Scientist: The target is a nuclear transport factor 2 family protein from Halobacteria.

Target sequence: MERDLVDVVWDALHERVGDDLRTVVQYDASSSAVKFRPDVRERYDLDERQQILDDAIVQQLSFSDQGSVFKTGDLKSFVRVFDEAWVLTWREPSNVKAGFLVSIQRDGEIATMEDVEYCIQYLDEEIEPRL

Starting nanobody, numbered sequentially along the chain: EVQLVESGGGLVQPGGSLRLSCAASGFSISDGAASWVRQAPGKGLEWIGRINSDGSTYYNPSLKSLVTISRDNSKNTLYLQMNSLRAEDTATYYCAKLVPVGEDEDYELYRRYWGQGTTVTVSS

Backbone model:
């Protein structure tokens, strides 16, 4: 697990969506690294932050076979849409227990769903080759 | 050294009950959240539930009526009680724990530890 990679992703996404960026998690089976916007971190106690980290890997594993129902190929990523946030889960193509979780303010001033798609493309194009 | 060791698996008939244990060493089981996860043969991991440091519990909705998570802090041990077992509950059951290993103001790093698992077979 590289701290540098979380920072690289954070910086790139923050350049796109500014202060609407809430959280970047990188996870695999043996570790999780997370960067929070300071006010977002303060909303959660330690148990709740650990729940967020466990949610990332459990949700990815729960949905990994959904693509076969629609015959549209493998599931690449999924987005949960909440009142205040989009929560993107991006799976590492070669490792079903690894990936990223990104949360972005949905009720903010900058980000739109187009920016969430940009985040998926950024992870596919710039981050995957480095994994 | 951090270790998690599951035990209590075995063969059980449909409708039966079983209690699994997860003995922790190298850290306190009550420091942060601890979880139970299972993997049926040929399937992905399925989250069962979590117990938080304050003792509150959360469960996978599909399993909520069948399982209870508890712990005994004096024995540093996590428990999973399973009732009304069915053939589809056949799986290897794991406990898991996140342990903080690094922190700055806006960055946190955790190590995730898994036990080796204990196998439950539900068969008539």
């Amino acid at each position: 697990m590289e701290r540098d990679l979380v920072d690289v992703v954070w910086d790139a996404l923050h350049e796109r969506v500014g202060d609407d960026l809430r959280t970047v998690v990188q996870y695999d089976a043996s570790s999780s690294a997370v960067k929070f916007r300071p006010d977002v971190r303060e909303r959660y106690d330690l148990d709740e932050r650990q729940q967020i980290l466990d949610d990332a890997i459990v949700q990815q594993l729960s949905f990994s076979d959904q693509g076969s129902v629609f015959k549209t190929g493998d599931l690449k990523s999924f987005v949960r849409v909440f009142d205040e946030a989009w929560v993107l889960t991006w799976r590492e193509p070669s490792n079903v227990k690894a990936g990223f979780l990104v949360s972005i303010q949905r009720d903010g001033e900058i980000a739109t769903m187009e920016d969430v798609e940009y985040c998926i493309q950024y992870l596919d194009e710039e981050i995957e080759p480095r994994l | 050294e951090v270790q998690l060791v599951e035990s209590g698996g075995g063969l059980v008939q449909p409708g039966g009950s079983l209690r699994l244990s997860c003995a922790a060493s190298g850290f306190s089981i009550s420091d942060g959240a601890a979880s139970w996860v299972r993997q049926a043969p040929g399937k992905g991991l399925e989250w069962i539930g979590r117990i938080n440091s304050d003792g509150s519990t959360y469960y996978n909705p599909s399993l909520k009526s069948l399982v209870t998570i508890s712990r005994d802090n004096s024995k540093n041990t996590l428990y999973l009680q399973m009732n009304s077992l069915r053939a589809e509950d056949t799986a290897t059951y794991y406990c898991a724990k996140l342990v903080p290993v690094g922190e700055d103001e806006d960055y946190e790093l955790y190590r995730r530890y898994w036990g080796q698992g204990t196998t439950v077979t539900v068969s008539s």

Colleague: All the structures and binding effects here are computed predictions, not measurements.

Scientist: The first trial is A33→L in the binder's CDR1, where the alanine's backbone hydrogen-bonds to target Q50. What happens?

Colleague: Predicted binding is improved, so this becomes the parent sequence, the one later changes build on. Leucine keeps that bond, adds a backbone bond to target D47 and packs against Q50 and Q51. It probably covers helix surface that alanine cannot reach.

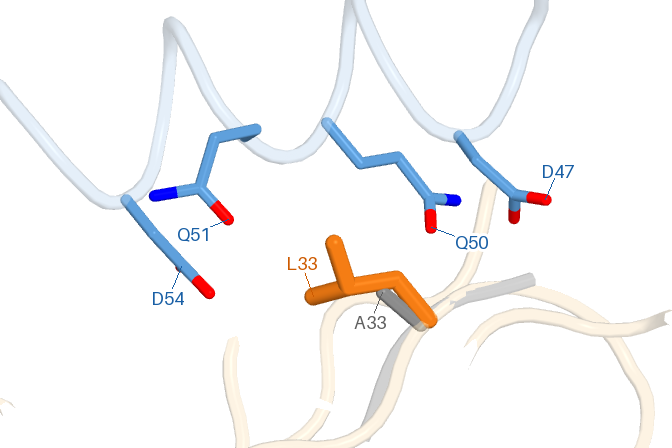
A33→L near target D47, Q50, Q51 and D54, with the old side chain gray, the new one orange and target residues blue. In every panel, a dashed line is a polar contact in that particular model; the discussion ignores those that don't recur across predictions.

Scientist: What about Y107→W with E108→R in CDR3? The tyrosine touches target R3 and A33, and the glutamate forms salt bridges with R41 and R49.

Colleague: The pair is predicted to destabilize the complex and is dropped. Tryptophan touches only target R3. Arginine keeps a backbone bond to target V34, but loses both bridges and sits near the positive R49. Charge reversal is the likely cause, though it isn't tested alone.

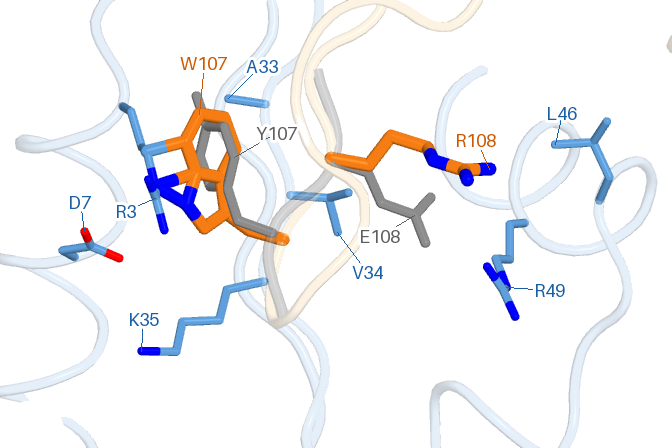
E108→R and Y107→W beside target R3, A33, V34 and R49.

Scientist: And Y107→Q with R112→H? Again the tyrosine rests on target R3 and A33, while the arginine contacts D28 through S32 and forms a salt bridge with D54.

Colleague: This is a better predicted binder, and both changes are kept. Glutamine touches target V6 and hydrogen-bonds to D7. Histidine gives up the salt bridge but adds packing against target S31 and S32. Either closer fit could account for the gain.

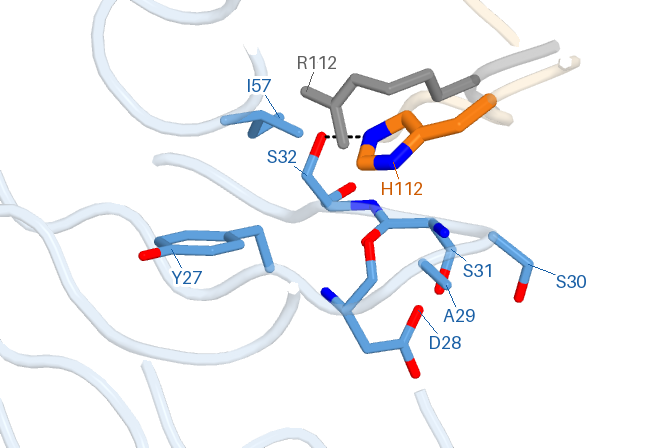
R112→H against target D28 through S32 and I57.

Scientist: In CDR2, how do R50→H, N52→V and D54→S fare together? The arginine contacts target Q51, D54 and Q59, the asparagine touches Q51, and the binder's aspartate only grazes target D47.

Colleague: The predicted effect is positive, and all three enter the parent sequence. Histidine hydrogen-bonds to target Q51 and D54, valine lies against D47 and Q51, and serine hydrogen-bonds to D47. Replacing a negative charge near that acid with a hydroxyl plausibly helps, but the three share the credit.

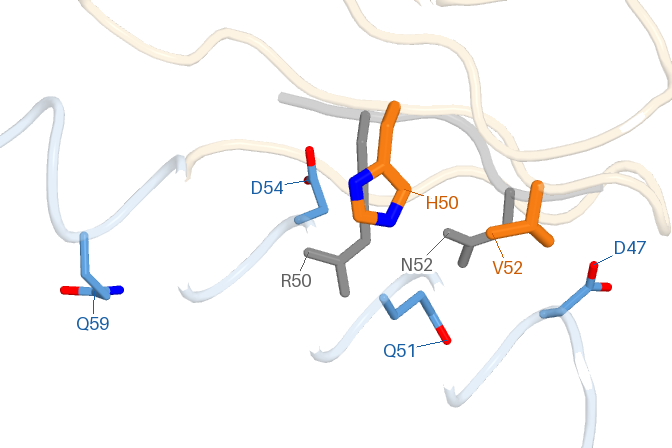
R50→H and N52→V with target D47, Q51, D54 and Q59.

Scientist: What comes of S35→W with D106→Y? The serine hardly reaches target D54, and the aspartate lies against target K35.

Colleague: Predicted binding is greatly reduced, so neither stays. Tryptophan reaches target I57, and tyrosine still touches K35. The large tryptophan may crowd the interface, and removing a negative charge beside a lysine could add to the cost.

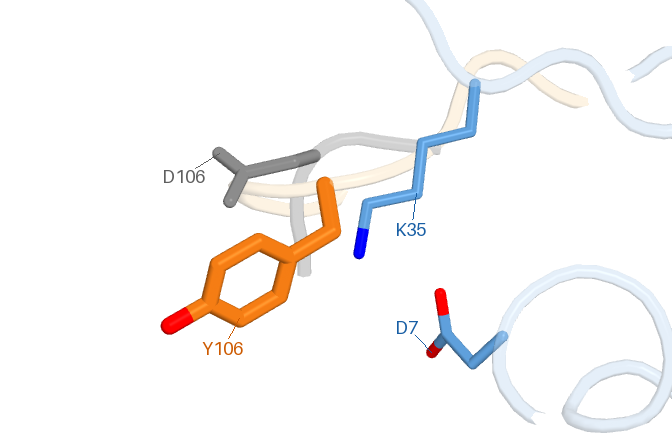
D106→Y near target D7 and K35.

Scientist: Take H50→Y with L98→I. The histidine hydrogen-bonds to target Q51 and D54, and the leucine sits against L53 and D54.

Colleague: Predicted binding is essentially unchanged, and the parent sequence stands. Tyrosine trades the hydrogen bonds for packing on the same residues, and isoleucine keeps leucine's partners. Both may be tolerated, or their effects may cancel.

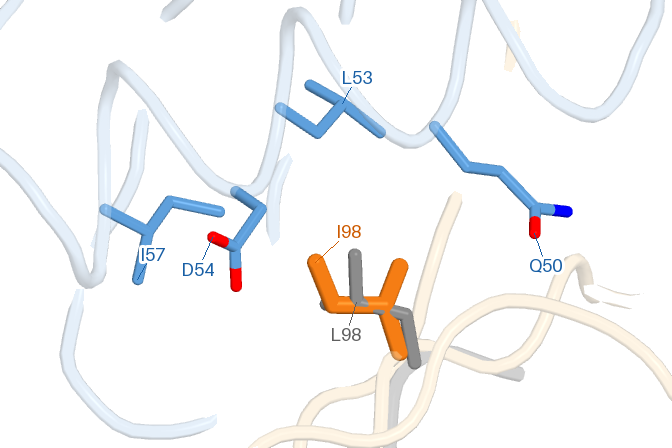
L98→I among target Q50, L53, D54 and I57.

Scientist: What does Q107→G do on its own? The glutamine touches target V6 and hydrogen-bonds to D7.

Colleague: It gives a poorer predicted binder, so glutamine stays. Glycine loses both contacts and only brushes target V34, K35 and R41. The side chain seems to help anchor CDR3, and glycine may also make the loop floppier.

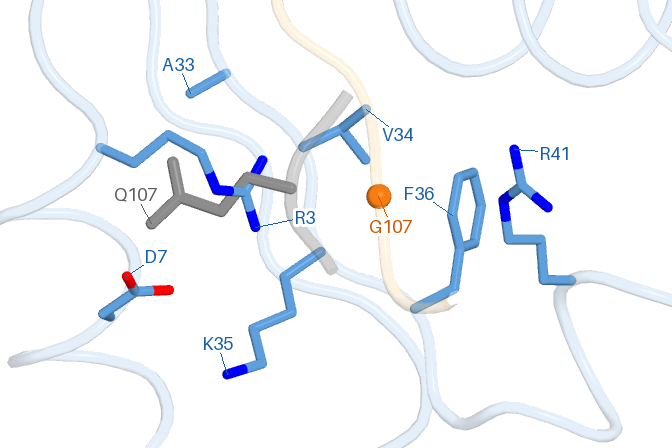
Q107→G with target D7, V34, K35 and R41.

Scientist: How about P100→K with Y110→G? The proline just skims target Q50. The tyrosine rests on target Q50 and L53, and its backbone pairs with that of S32.

Colleague: The predicted effect is negative, and both are discarded. Lysine lands near target R41 and R49, which probably repel it. Glycine keeps the backbone bond but loses the packing, so either change could be responsible.

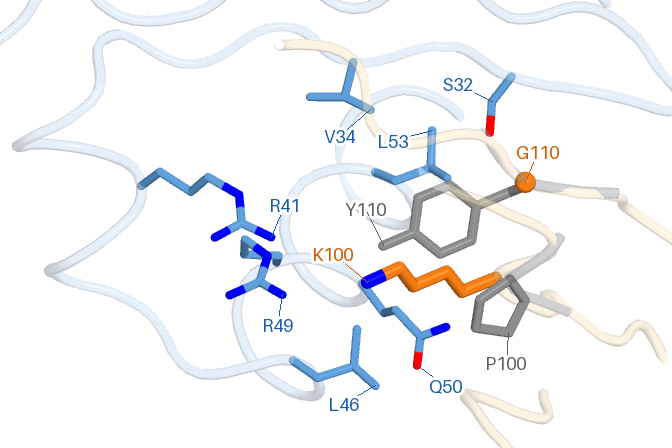
Y110→G and P100→K near target S32, R41, R49, Q50 and L53.

Scientist: Suppose that same tyrosine changes as Y110→N, alongside Y58→F, where the binder's ring touches target Q51?

Colleague: The predicted effect is about neutral, so the parent sequence is retained. Phenylalanine still touches target Q51. Asparagine keeps the backbone bond and the contact with target L53, and hydrogen-bonds to Q50. This suggests binder position 110 can manage without an aromatic ring.

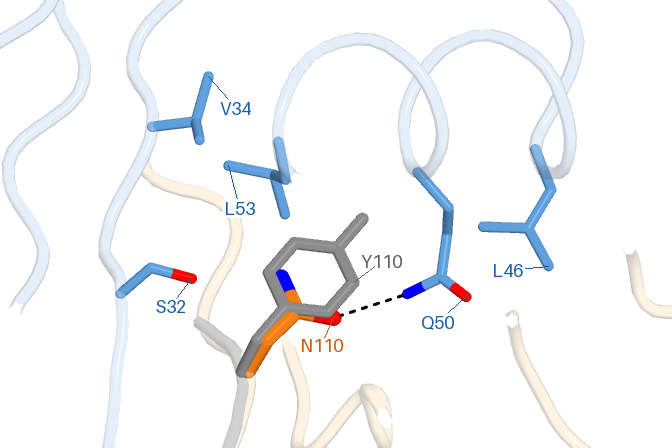
Y110→N beside target S32, Q50 and L53.

Scientist: And S35→Y alone, at the serine that lies at the edge of contact with target D54?

Colleague: It is predicted to destabilize the complex, and serine stays. Despite its size, tyrosine makes only glancing contact with target D54 and I57. Together with the tryptophan trial, that suggests this site suits a small residue.

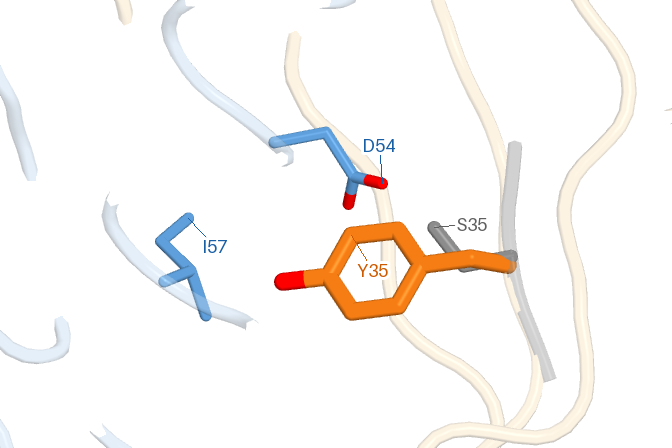
S35→Y near target D54 and I57.

Scientist: What about V52→L with E108→L? The valine touches target D47 and Q51, while the glutamate touches F36 and forms salt bridges with R41 and R49.

Colleague: That is a much poorer predicted binder and is set aside. Binder L52 keeps the same partners. L108 packs against target V34, F36 and both arginines, but cannot form salt bridges. Packing apparently doesn't replace charge pairing here, although V52→L may contribute to the loss.

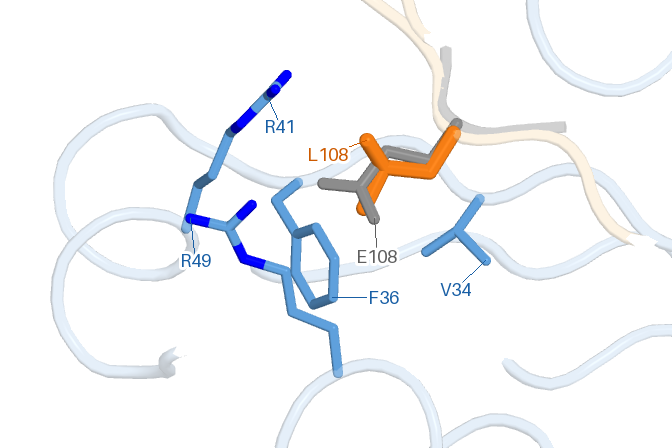
E108→L among target V34, F36, R41 and R49.

Scientist: L98→I now comes with H112→I. The leucine touches target L53 and D54. The histidine packs along target A29 through S32 and I57, with hydrogen bonds to D28, S30 and S32.

Colleague: The pair is predicted to stabilize the complex and joins the parent sequence. Binder I98 keeps the same partners. I112 retains the backbone bond to target S30 and packs against S30, S31 and I57, while binder S35 and W47 gain hydrogen bonds to target D54. A branched hydrophobic residue may suit position 112, but neither change is isolated.

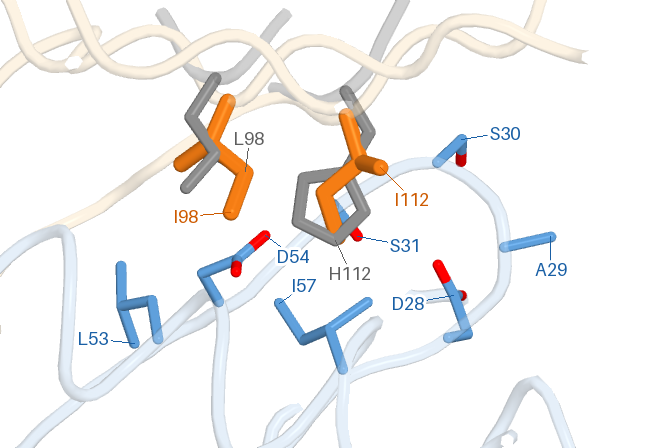
H112→I and L98→I with target S30, S31, L53, D54 and I57.

Scientist: What follows from L33→H with R111→S? The leucine covers target Q50, Q51 and D54, and the arginine scarcely meets S30 and S31.

Colleague: Predicted binding is sharply reduced, so neither is kept. Serine remains peripheral. Histidine adds hydrogen bonds to target D54 and the D47 backbone, but binder S35 and W47 lose theirs to D54. Burying a polar ring may cost more than its new bonds return.

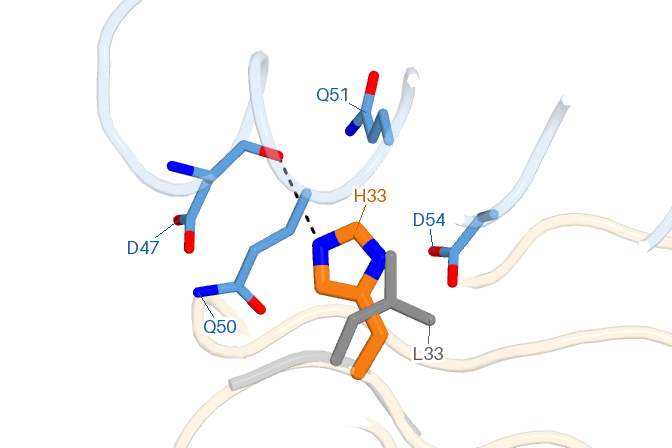
L33→H against target D47, Q50, Q51 and D54.

Scientist: And Y110→F with I112→P? The tyrosine touches target V34 and L53, the isoleucine touches S30, S31 and I57, and their backbones pair with S32 and S30 respectively.

Colleague: The predicted effect is strongly negative, and the parent sequence stays. No reliable bound arrangement emerges, so there are no new contacts to describe. Proline lacks an amide hydrogen and restricts the backbone, so it could disrupt the pairing along the target's strand.

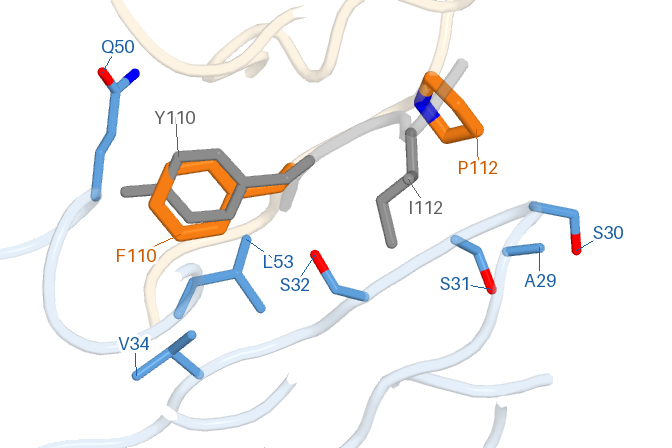
Y110→F and I112→P with target S30, S32, V34 and L53.

Scientist: How does Q107→G fare with R111→K? The glutamine contacts target V6 and D7, while the arginine only grazes S30 and S31.

Colleague: Predicted binding is reduced, and both are dropped. Lysine makes as little contact as arginine, and glycine again loses the hold on target V6 and D7. Its earlier result alone suggests glycine is enough to explain this.

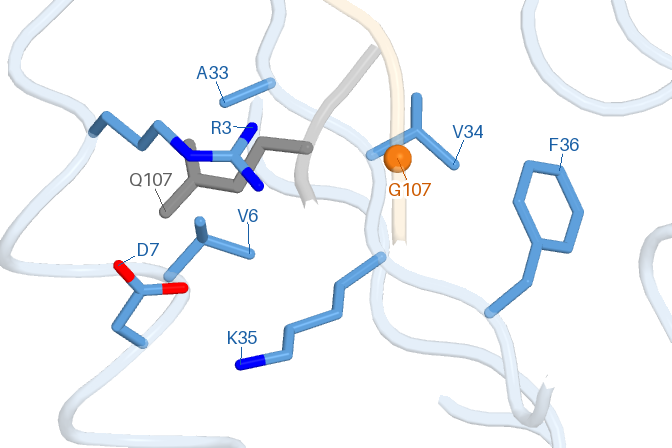
Q107→G near target R3, V6, D7 and V34.

Scientist: Consider P100→L, Y110→N and I112→R. The proline skims target Q50, the tyrosine rests on V34 and L53, and the isoleucine on S30, S31 and I57.

Colleague: Together they are predicted to destabilize the complex, so none carries forward. Leucine reaches target L46, and asparagine hydrogen-bonds to Q50 but leaves V34. Arginine forms a salt bridge with target D54 but leaves I57. The lost hydrophobic packing may outweigh the new contacts.

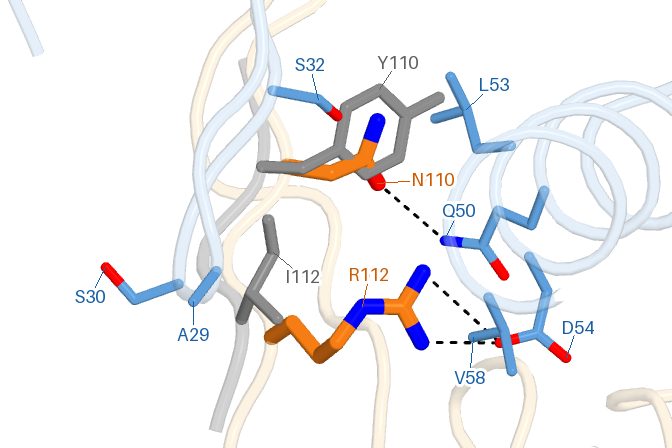
I112→R and Y110→N beside target S30, S32, Q50, L53 and D54.

Scientist: What about H50→R with Q107→G? The histidine hydrogen-bonds to target Q51 and D54, and the glutamine contacts V6 and D7.

Colleague: The result is a poorer predicted binder, and the parent sequence holds. Arginine forms a salt bridge with target D54 and hydrogen-bonds to Q51 and Q59, while glycine loses glutamine's contacts. Glycine could explain the loss, leaving arginine's own effect unclear.

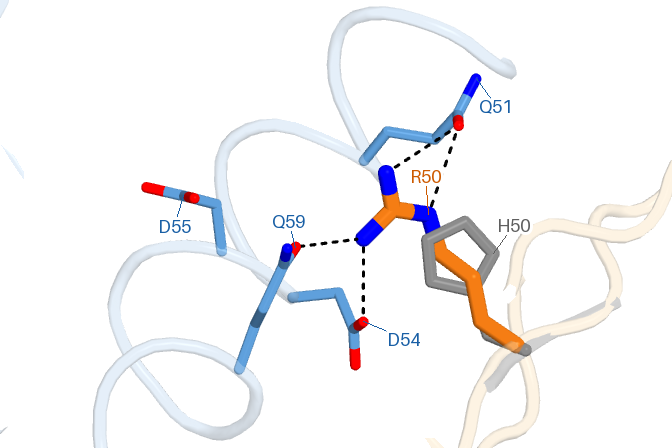
H50→R with target Q51, D54, D55 and Q59.

Scientist: And G32→A, L109→D and R111→N? The leucine lies against target A33, whereas the glycine only brushes Q50, and the arginine S30 and S31.

Colleague: The predicted effect is negative, so these are left out. Alanine and asparagine remain marginal, and aspartate hardly touches target S32 and A33. Trading leucine's packing for a charge is a plausible cause, though the changes aren't separated.

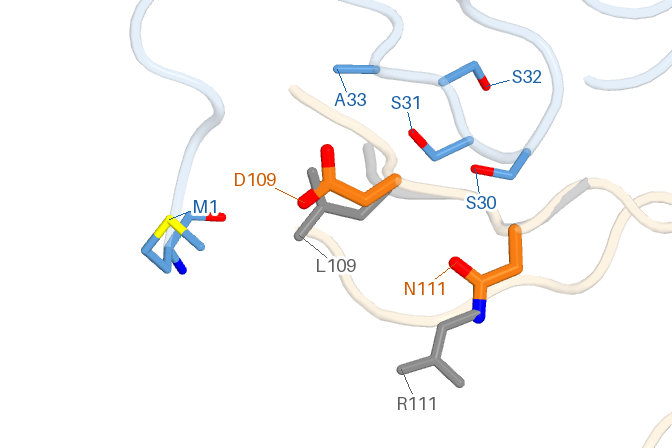
L109→D and R111→N near target S30, S31, S32 and A33.

Scientist: Which design is best overall?

Colleague: The one carrying A33→L, R50→H, N52→V, D54→S, L98→I, Y107→Q and R112→I, the last by way of histidine. It is a far better predicted binder than the start, with a confidently modelled interface.

Final sequence: EVQLVESGGGLVQPGGSLRLSCAASGFSISDGLASWVRQAPGKGLEWIGHIVSSGSTYYNPSLKSLVTISRDNSKNTLYLQMNSLRAEDTATYYCAKIVPVGEDEDQELYRIYWGQGTTVTVSS

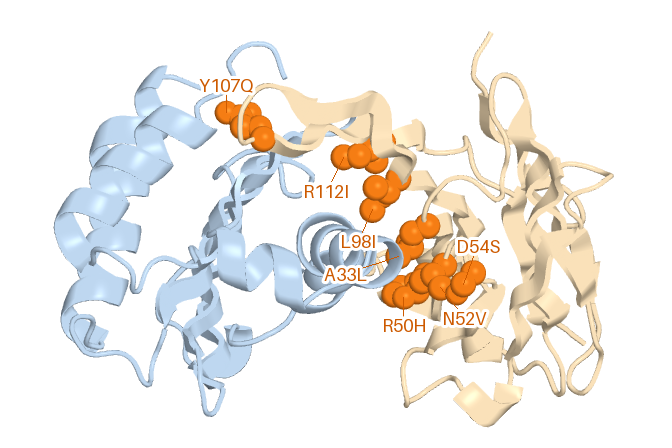
The whole final complex, with the target pale blue, the binder pale orange and side chains that differ from the start as orange spheres.

Scientist: So what does this target want from a binder?

Colleague: The predictions favor a CDR3 whose backbone at positions 108, 110 and 112 pairs with target V34, S32 and S30. Along that binder stretch, they favor glutamine at 107 to reach target V6 and D7, and glutamate at 108 facing target R41 and R49. Hydrophobic residues seem to suit binder positions 109 and 112, against target A33 and I57. At binder position 110, either tyrosine or asparagine can reach target L53.

Against the target helix around D47 to D54, the favored design places aliphatic side chains at binder positions 33, 52 and 98, neutral hydrogen-bonding ones at 50 and 54, and a small serine at 35. Framework residues L45, W47 and W114 cover the same helix farther along, around target V58 to S62.

The clearest things to avoid are a bulky ring at binder position 35 and glycine at 107. Combined changes also argue, less directly, against losing the acid at 108, placing positive charge near target R41 and R49, and using histidine at binder position 33 or proline at 112. An extra hydrogen bond or salt bridge does not guarantee improved predicted binding, especially when other contacts are lost with it.